# Tuning a nanobody against a cyanobacterial VOC domain

The target, a VOC domain-containing protein from Cyanobacteriota: MSLGCSEAFVAIAAQDWPRAIAFYQALLDQPPRPCLENVYAEFHLPGLRLGIFKPGAQHRAEFAQPAQSAFSLCLEVMDLERAIAHLTQLGHPPTQPIVAASHGREVYAYDPEGNRLILHQGTRAGA

The starting nanobody: EVQLVESGGGVVQPGGSLRLSCVASRIDVRKSVIAWYRQTPGNQRDWLATIIAFGMTFYADSVKGRFTVSRDNAKNTVYLQMNSLRPEDTALYYCRDEYNEYWGQGTLVTVSS

Modelled complex:
Amino acid sequence: MSLGCSEAFVAIAAQDWPRAIAFYQALLDQPPRPCLENVYAEFHLPGLRLGIFKPGAQHRAEFAQPAQSAFSLCLEVMDLERAIAHLTQLGHPPTQPIVAASHGREVYAYDPEGNRLILHQGTRAGA
Amino acid sequence: EVQLVESGGGVVQPGGSLRLSCVASRIDVRKSVIAWYRQTPGNQRDWLATIIAFGMTFYADSVKGRFTVSRDNAKNTVYLQMNSLRPEDTALYYCRDEYNEYWGQGTLVTVSS
């Protein structure tokens, strides 16, 4: 028997919800829709719905160390240097050099809550 | 053209309960974000509760613990269960599809002795 899942999306908790919304709005050049102030908002990426919610105070510890998570938001970009410049302008520059491999190039960055973003540019599909 | 029809409003004594229904058509409530609001004369509509596509729910502090939003996917319907009603809960209640920004027509709730 399968899980019976009919929908899936990614949700992240944001302790500083307004800062997280401002970051993703600027990163994606997309207003959140819907947007319930200090409660919940969504961004619509290619093939992925990203929800951002403000956790209750009693759940704070559950979400305290996002940088230690095995999960990452992987973003395929058309121009890695341009994406790095954009993140730098937002105050979130990658701190490690680009890693090159046979499949393309990638770099890690972090959102305001410390969640890992993997920016990847493929050798052919990224064109 | 989204259509939302609220029902279940009426007159109830303080401390009583009502369940409001929001029947949707031309959208799938499973894949939408549906919220409940209320409005008193001369005031802005106040947000009360929201149910999102995954079924996670959020509440305004003023109704937390008294109101519950729920969804029946087979009937394409969102409910607002209102318990421990107070005179200040008297208002016109609306549901809204937050993706399409469509409002229902509203259903009146009156809490009076």

The site lies mostly on the target's strands, with help from a loop spanning S6 to F9. Target residues F9, A11, P34, L36, V39, Y40 and F53 offer greasy and aromatic surfaces, while E7, R33, E42, H44 and R49 supply polar and charged groups. Both chains are numbered sequentially, with no antibody numbering scheme.

Nothing here is measured in a lab: every structure and every effect is a computed prediction. Each variant is built on the best design so far and compared with it, and mutation names always refer to the nanobody.

## Y99F

Y99F, in CDR3, is expected to enhance affinity. The tyrosine rests against the target's P34 and E42, hydrogen bonding to the latter. Phenylalanine gives up that bond and keeps P34, adding contact with the target's R33 and H44 and a backbone hydrogen bond to R33. Elsewhere, the nanobody's K31 gains a backbone hydrogen bond to target R49, and its A53 and E98 reach target F9 and L36. Losing the hydroxyl may let the whole interface settle more snugly. F99 is carried forward.

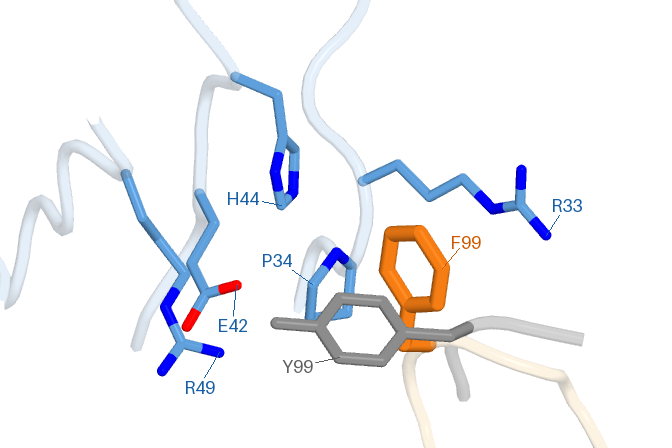
Y99F, with the old side chain in gray, the new one in orange, and target residues R33, P34, E42, H44 and R49 in blue. These views use one predicted model apiece and draw its polar contacts as dashes; the discussion ignores those that don't recur across predictions.

## I52V

Trimming this CDR2 residue leaves predicted affinity about the same. Valine leans on the target's Y40 just as isoleucine does, so the extra carbon seems dispensable. I52 stays.

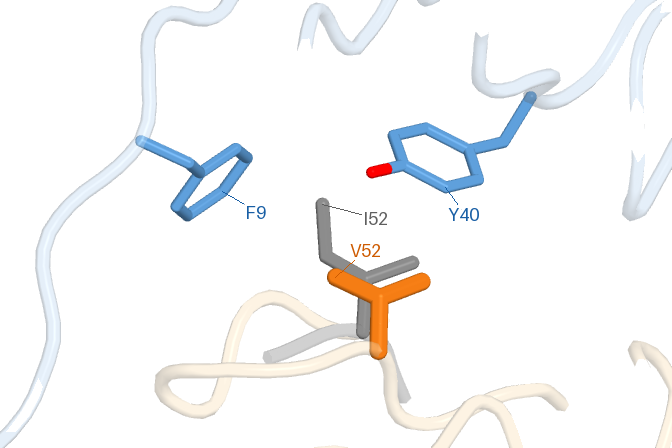
I52V beside target F9 and Y40.

## V33K, A53F, F58P and F99L

Together, these mutations across all three CDRs are expected to reduce affinity sharply. The model can no longer place the nanobody reliably. V33K puts a charge where valine meets the target's P34 and Y40, and F58P removes a ring lying against target V39, Y40 and F53. Either could be costly, but neither can be separated from A53F, beside target F9, or F99L, beside target R33.

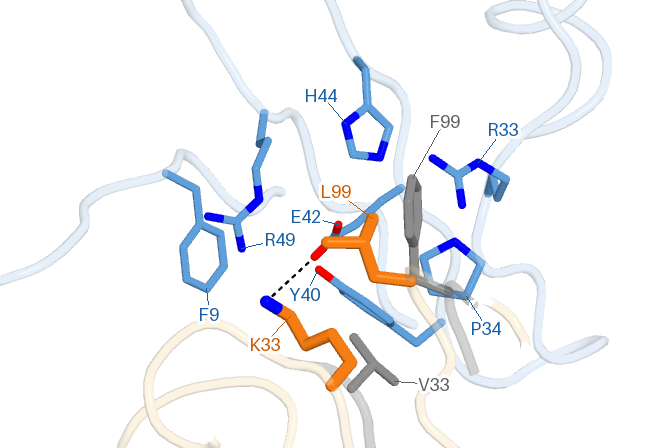
V33K and F99L among target residues including R33, P34, Y40 and H44.

## F58Y and F99Y

A large drop in affinity is predicted for these added hydroxyls in CDR2 and CDR3, and the binding pose becomes uncertain. F99Y restores the starting residue, undoing the earlier gain. F58Y brings a polar group to the hydrophobic patch of target V39, Y40 and F53, which may add a further penalty.

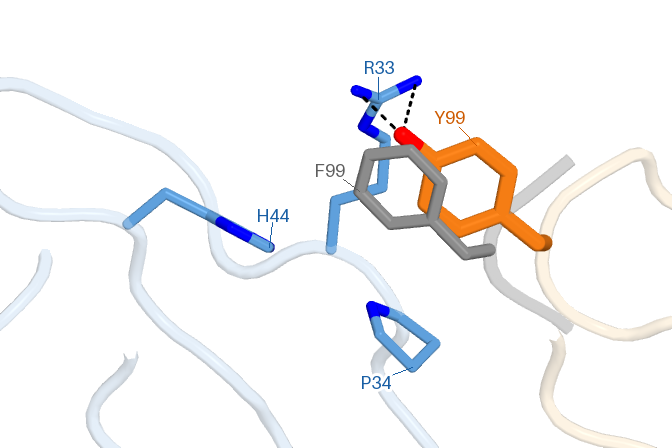
F99Y with target R33, P34 and H44.

## K31Y and F99L

This pair is expected to reduce affinity greatly. No dependable complex emerges. In CDR1, K31 forms a salt bridge with the target's E7 and a backbone hydrogen bond to its R49. A bulky tyrosine might fit poorly there, though the change to leucine at 99 prevents a firm conclusion.

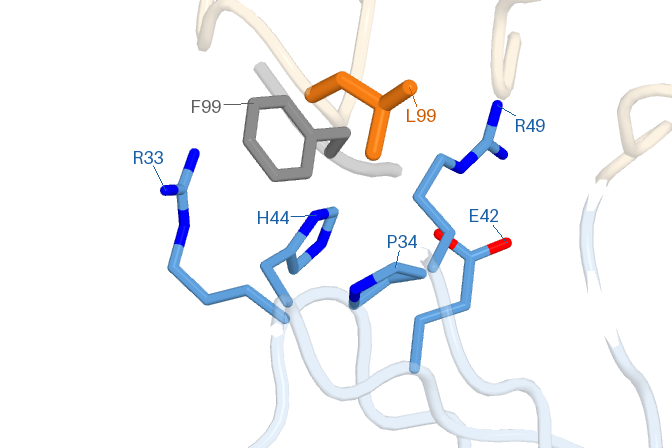
F99L near target R33, P34, E42, H44 and R49.

## T50I and F99T

Expected affinity holds steady with T50I in CDR2 and F99T in CDR3. Isoleucine keeps threonine's contact with target L36, which the nanobody's framework W47 now reaches as its E98 lets go. T99 still touches target R33 but loses P34, H44 and the backbone bond. A greasier position 50 may offset those losses, or they may matter little. Neither mutation is kept.

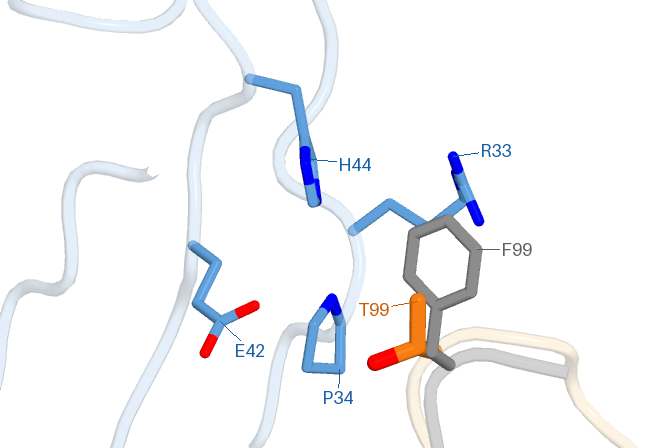
F99T facing target R33, P34, E42 and H44.

## R30S, K31R, I52S and F99G

This variant is expected to reduce affinity severely. Its placement on the target is unreliable. The nanobody's R30 only grazes target S6, and K31R preserves a positive charge. The likelier problems are I52S and F99G, which strip away hydrophobic surface facing the target's Y40 and P34, respectively.

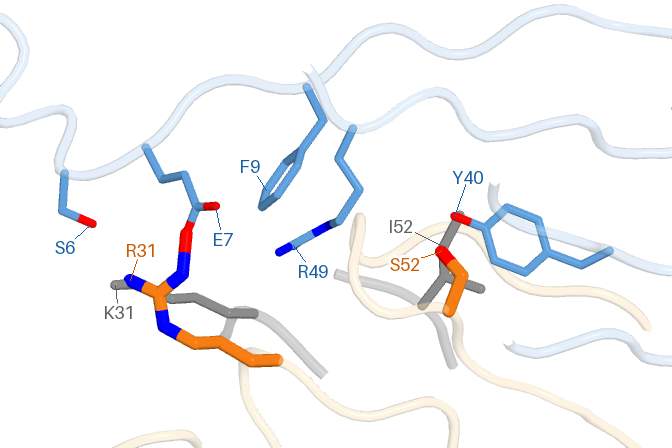
K31R and I52S with target S6, E7, F9, Y40 and R49.

## K31R

On its own, K31R makes no appreciable difference to predicted affinity. Arginine reproduces both the salt bridge to target E7 and the backbone bond to target R49. That suggests the previous variant's trouble comes from its other mutations. K31 remains.

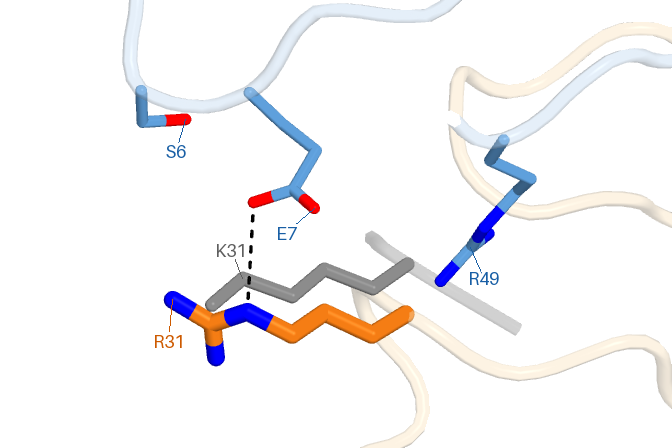
K31R next to target S6, E7 and R49.

## A53F and M56F

Two new rings in CDR2 are expected to reduce affinity. The phenylalanine at 53 extends alanine's contact with target F9 to R49 as well. At 56, methionine touches the target's F53, whereas phenylalanine finds no lasting partner. That lost contact is a plausible cause, though the mutations are not tested separately.

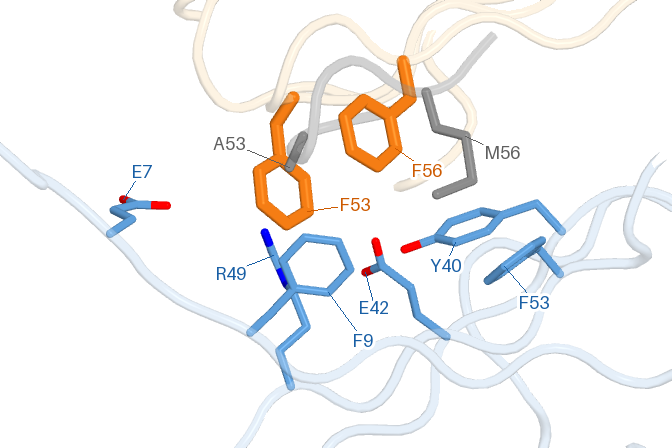
A53F and M56F among target residues including F9, Y40, R49 and F53.

## F54A

Affinity is predicted to fall with this single CDR2 mutation. The original ring sits against the target's F9, and without it the model is unsure how the nanobody docks. In this design, with only an alanine at 53, the ring probably supplies much of the grip on that loop.

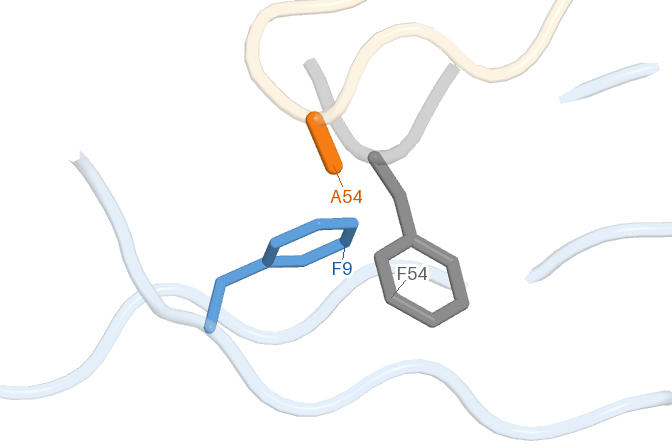
F54A opposite target F9.

## T50L, I52V, A53I and F54A

This reworking of CDR2 is expected to enhance affinity. L50 adds the target's Y40 to its L36 contact, V52 stays on Y40, and I53 spans target F9 and R49. A54 still touches F9, and the nanobody's W47 gains target L36.

F54A is unfavorable alone, so context matters: the larger residue at 53 may take over the ring's job. No single mutation can claim the gain, and all four are carried forward.

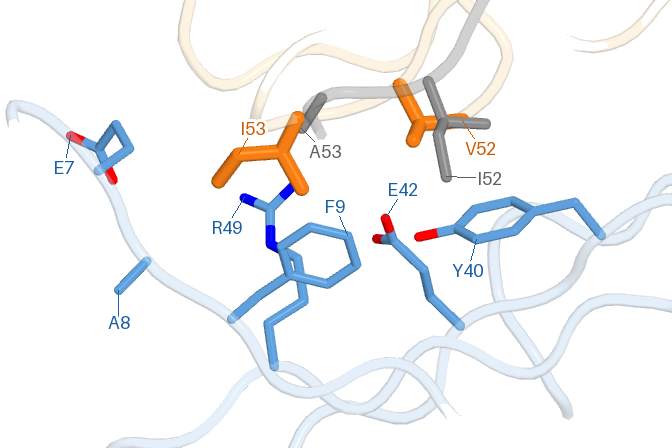
A53I and I52V with target residues including F9, Y40 and R49.

## G55N and F99M

Predicted affinity rises with G55N in CDR2 and F99M in CDR3. Neither glycine nor asparagine at 55 makes a persistent contact, but the neighboring M56 now reaches target A11. M99 keeps the contacts with target R33 and H44, including the backbone bond, and recovers P34, which F99 has lost in the reworked design. Methionine's flexibility may help, as may a shift in CDR2. Both mutations join the best design so far.

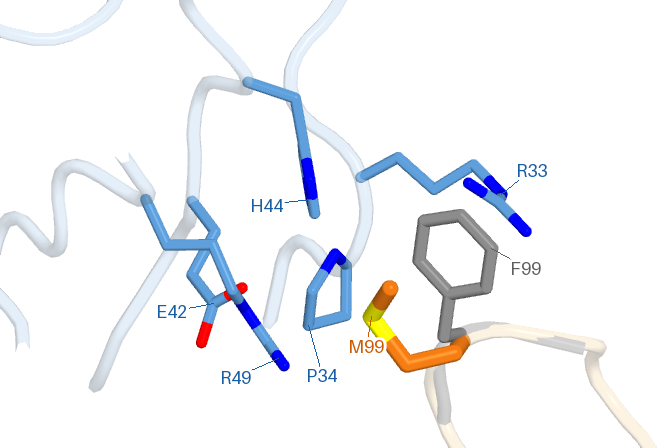
F99M alongside target R33, P34, E42, H44 and R49.

## V33L and I53T

V33L in CDR1 and I53T in CDR2 are expected to reduce affinity substantially. Leucine adds target Y40 to valine's P34 contact, while threonine keeps target F9 but loses R49. The nanobody's V52 and M56 pick up contacts, yet its K31 parts from target E7 and R49, and its A54 from F9. Extra bulk at 33 or a smaller, more polar residue at 53 may unseat this end of the interface.

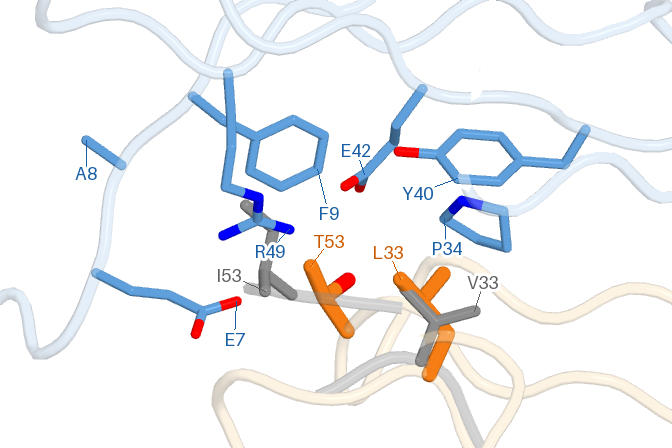
V33L and I53T amid target residues including F9, P34, Y40 and R49.

## M99L

M99L has essentially no effect on expected affinity. Leucine retains the backbone bond to target R33 and the contact with P34, though it no longer nestles against R33 or H44. Its tolerance here hints that the partner mutations drove the earlier losses involving F99L. M99 stays.

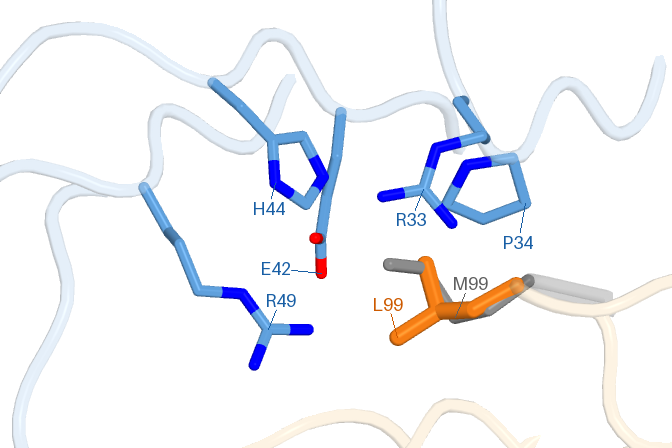
M99L with target R33, P34, E42, H44 and R49.

## K31E

Reversing this CDR1 charge leaves predicted affinity roughly unchanged. Glutamate loses contact with target E7, and the nanobody's M99 slips off target H44, but the backbone bond to target R49 survives. A positive charge at 31 therefore seems optional in this design. The mutation is not adopted.

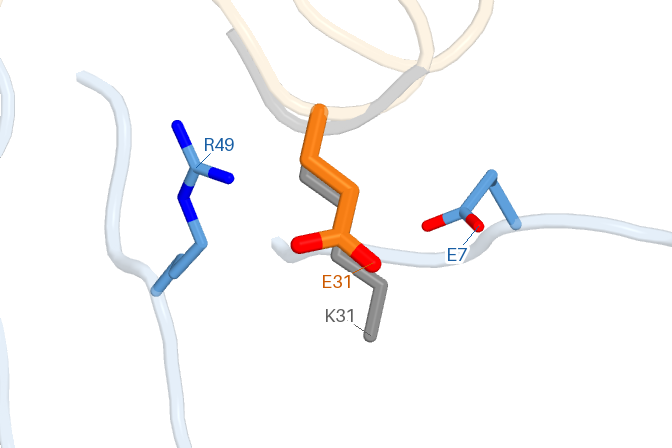
K31E near target E7 and R49.

## I53V and N100D

No real change in affinity is expected from I53V in CDR2 with N100D in CDR3. Valine still spans target F9 and R49, and aspartate turns asparagine's hydrogen bond with target R33 into a salt bridge. Meanwhile, the nanobody's K31 and M99 lose target E7 and H44, respectively. Gains and losses may cancel, and the best design so far stands.

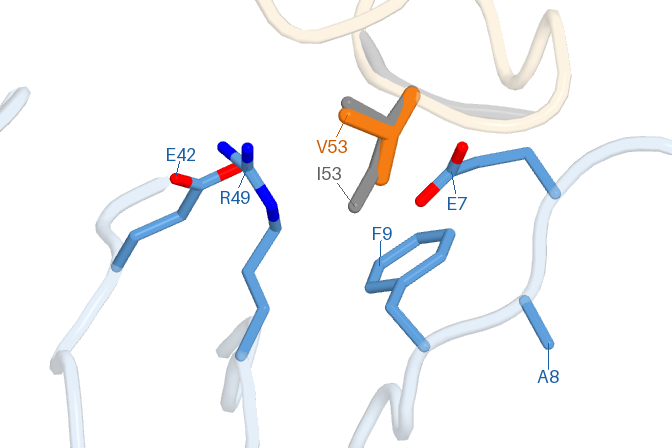
I53V beside target residues including F9 and R49.

## L50D and F58M

These CDR2 mutations are expected to reduce affinity dramatically. The model finds no convincing arrangement for the complex. L50D places a charge against the target's L36 and Y40, where shedding water would be costly. F58M removes the flat ring covering target V39, Y40 and F53. Both alter the same hydrophobic patch, and either could be responsible.

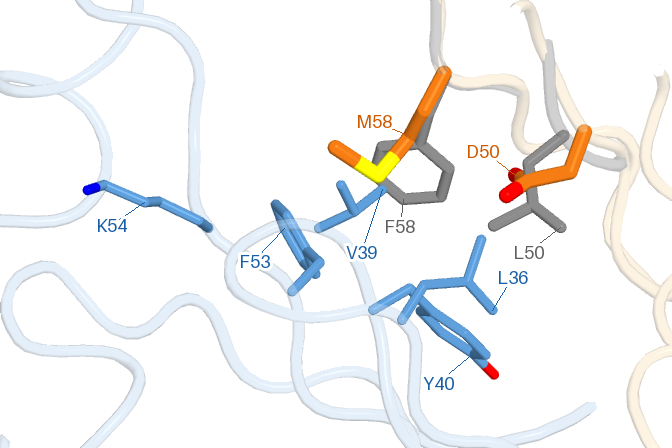
F58M and L50D, with the variant laid onto the earlier design's pose, near target L36, V39, Y40, F53 and K54.

## V52G and M99I

Predicted affinity drops steeply for V52G in CDR2 with M99I in CDR3. Glycine has no side chain to offer target Y40, and the nanobody's L50 loses Y40 too, while its K31 leaves target E7. I99 gives up only target H44. Because leucine at 99 loses that contact harmlessly, the gap at 52 is the likelier cause.

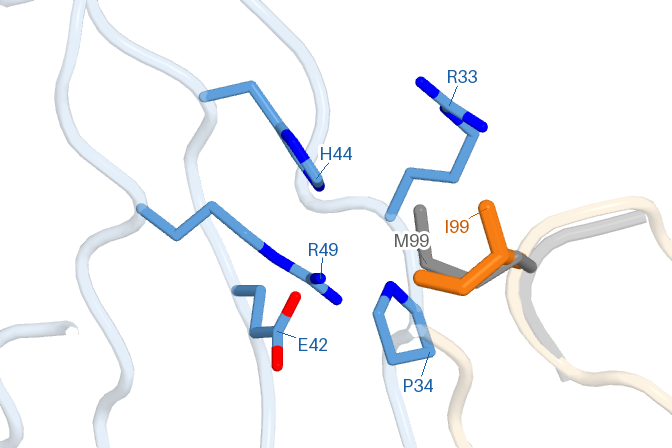
M99I among target R33, P34, E42, H44 and R49.

## K31R, L50T, V52I and I53L

This set, spanning CDR1 and CDR2, is expected to reduce affinity. R31 forms a salt bridge with target E7, I52 touches target F9 as well as Y40, and L53 keeps target F9 and R49. However, T50 loses target Y40, and the nanobody's W47 and M56 lose target L36 and A11. Thinner hydrophobic contact may outweigh the added charge pair.

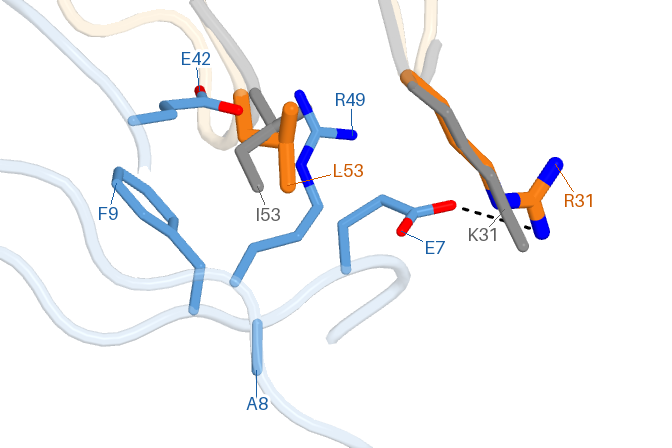
I53L and K31R with target residues including E7, F9 and R49.

## What this target wants

The best design overall carries T50L, I52V, A53I, F54A, G55N and Y99M. It is expected to bind far more strongly than the starting nanobody, and its interface is modelled with confidence.

Its sequence: EVQLVESGGGVVQPGGSLRLSCVASRIDVRKSVIAWYRQTPGNQRDWLALIVIANMTFYADSVKGRFTVSRDNAKNTVYLQMNSLRPEDTALYYCRDEMNEYWGQGTLVTVSS

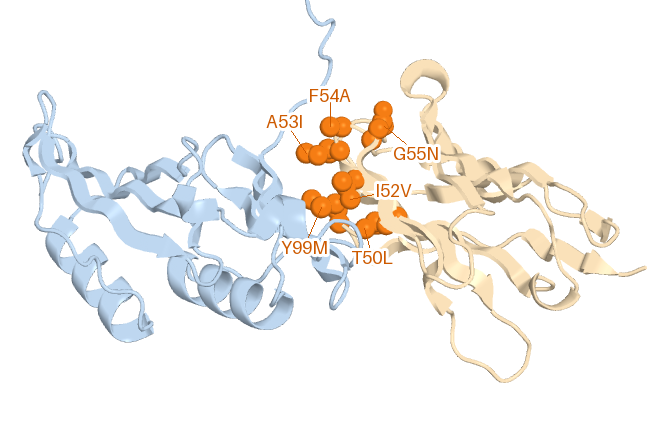
The final complex, with the target in pale blue, the nanobody in pale orange, and side chains that differ from the start as orange spheres.

Above all, the predictions favor hydrophobic coverage of the target's L36, V39, Y40 and F53. The nanobody provides it with W47, leucine at 50, valine or isoleucine at 52, methionine at 56 and phenylalanine at 58. Every variant replacing F58 fares much worse, though each carries other mutations too. Target F9 seems to need a substantial nonpolar partner, either phenylalanine at 54 or, in the reworked CDR2, isoleucine or valine at 53.

In CDR3, the predictions favor methionine or leucine at 99, touching target P34 while the backbone bonds to target R33. Charge pairs appear less important: position 31 accepts lysine, arginine or glutamate, all of which keep the backbone bond to target R49.

The changes to avoid, judging mostly from combined mutations, are a charge at 50, glycine or serine at 52, larger residues than valine at 33, and aromatic replacements at 31 or 56. Removing the ring at 54 is also disfavored unless the surrounding CDR2 changes with it.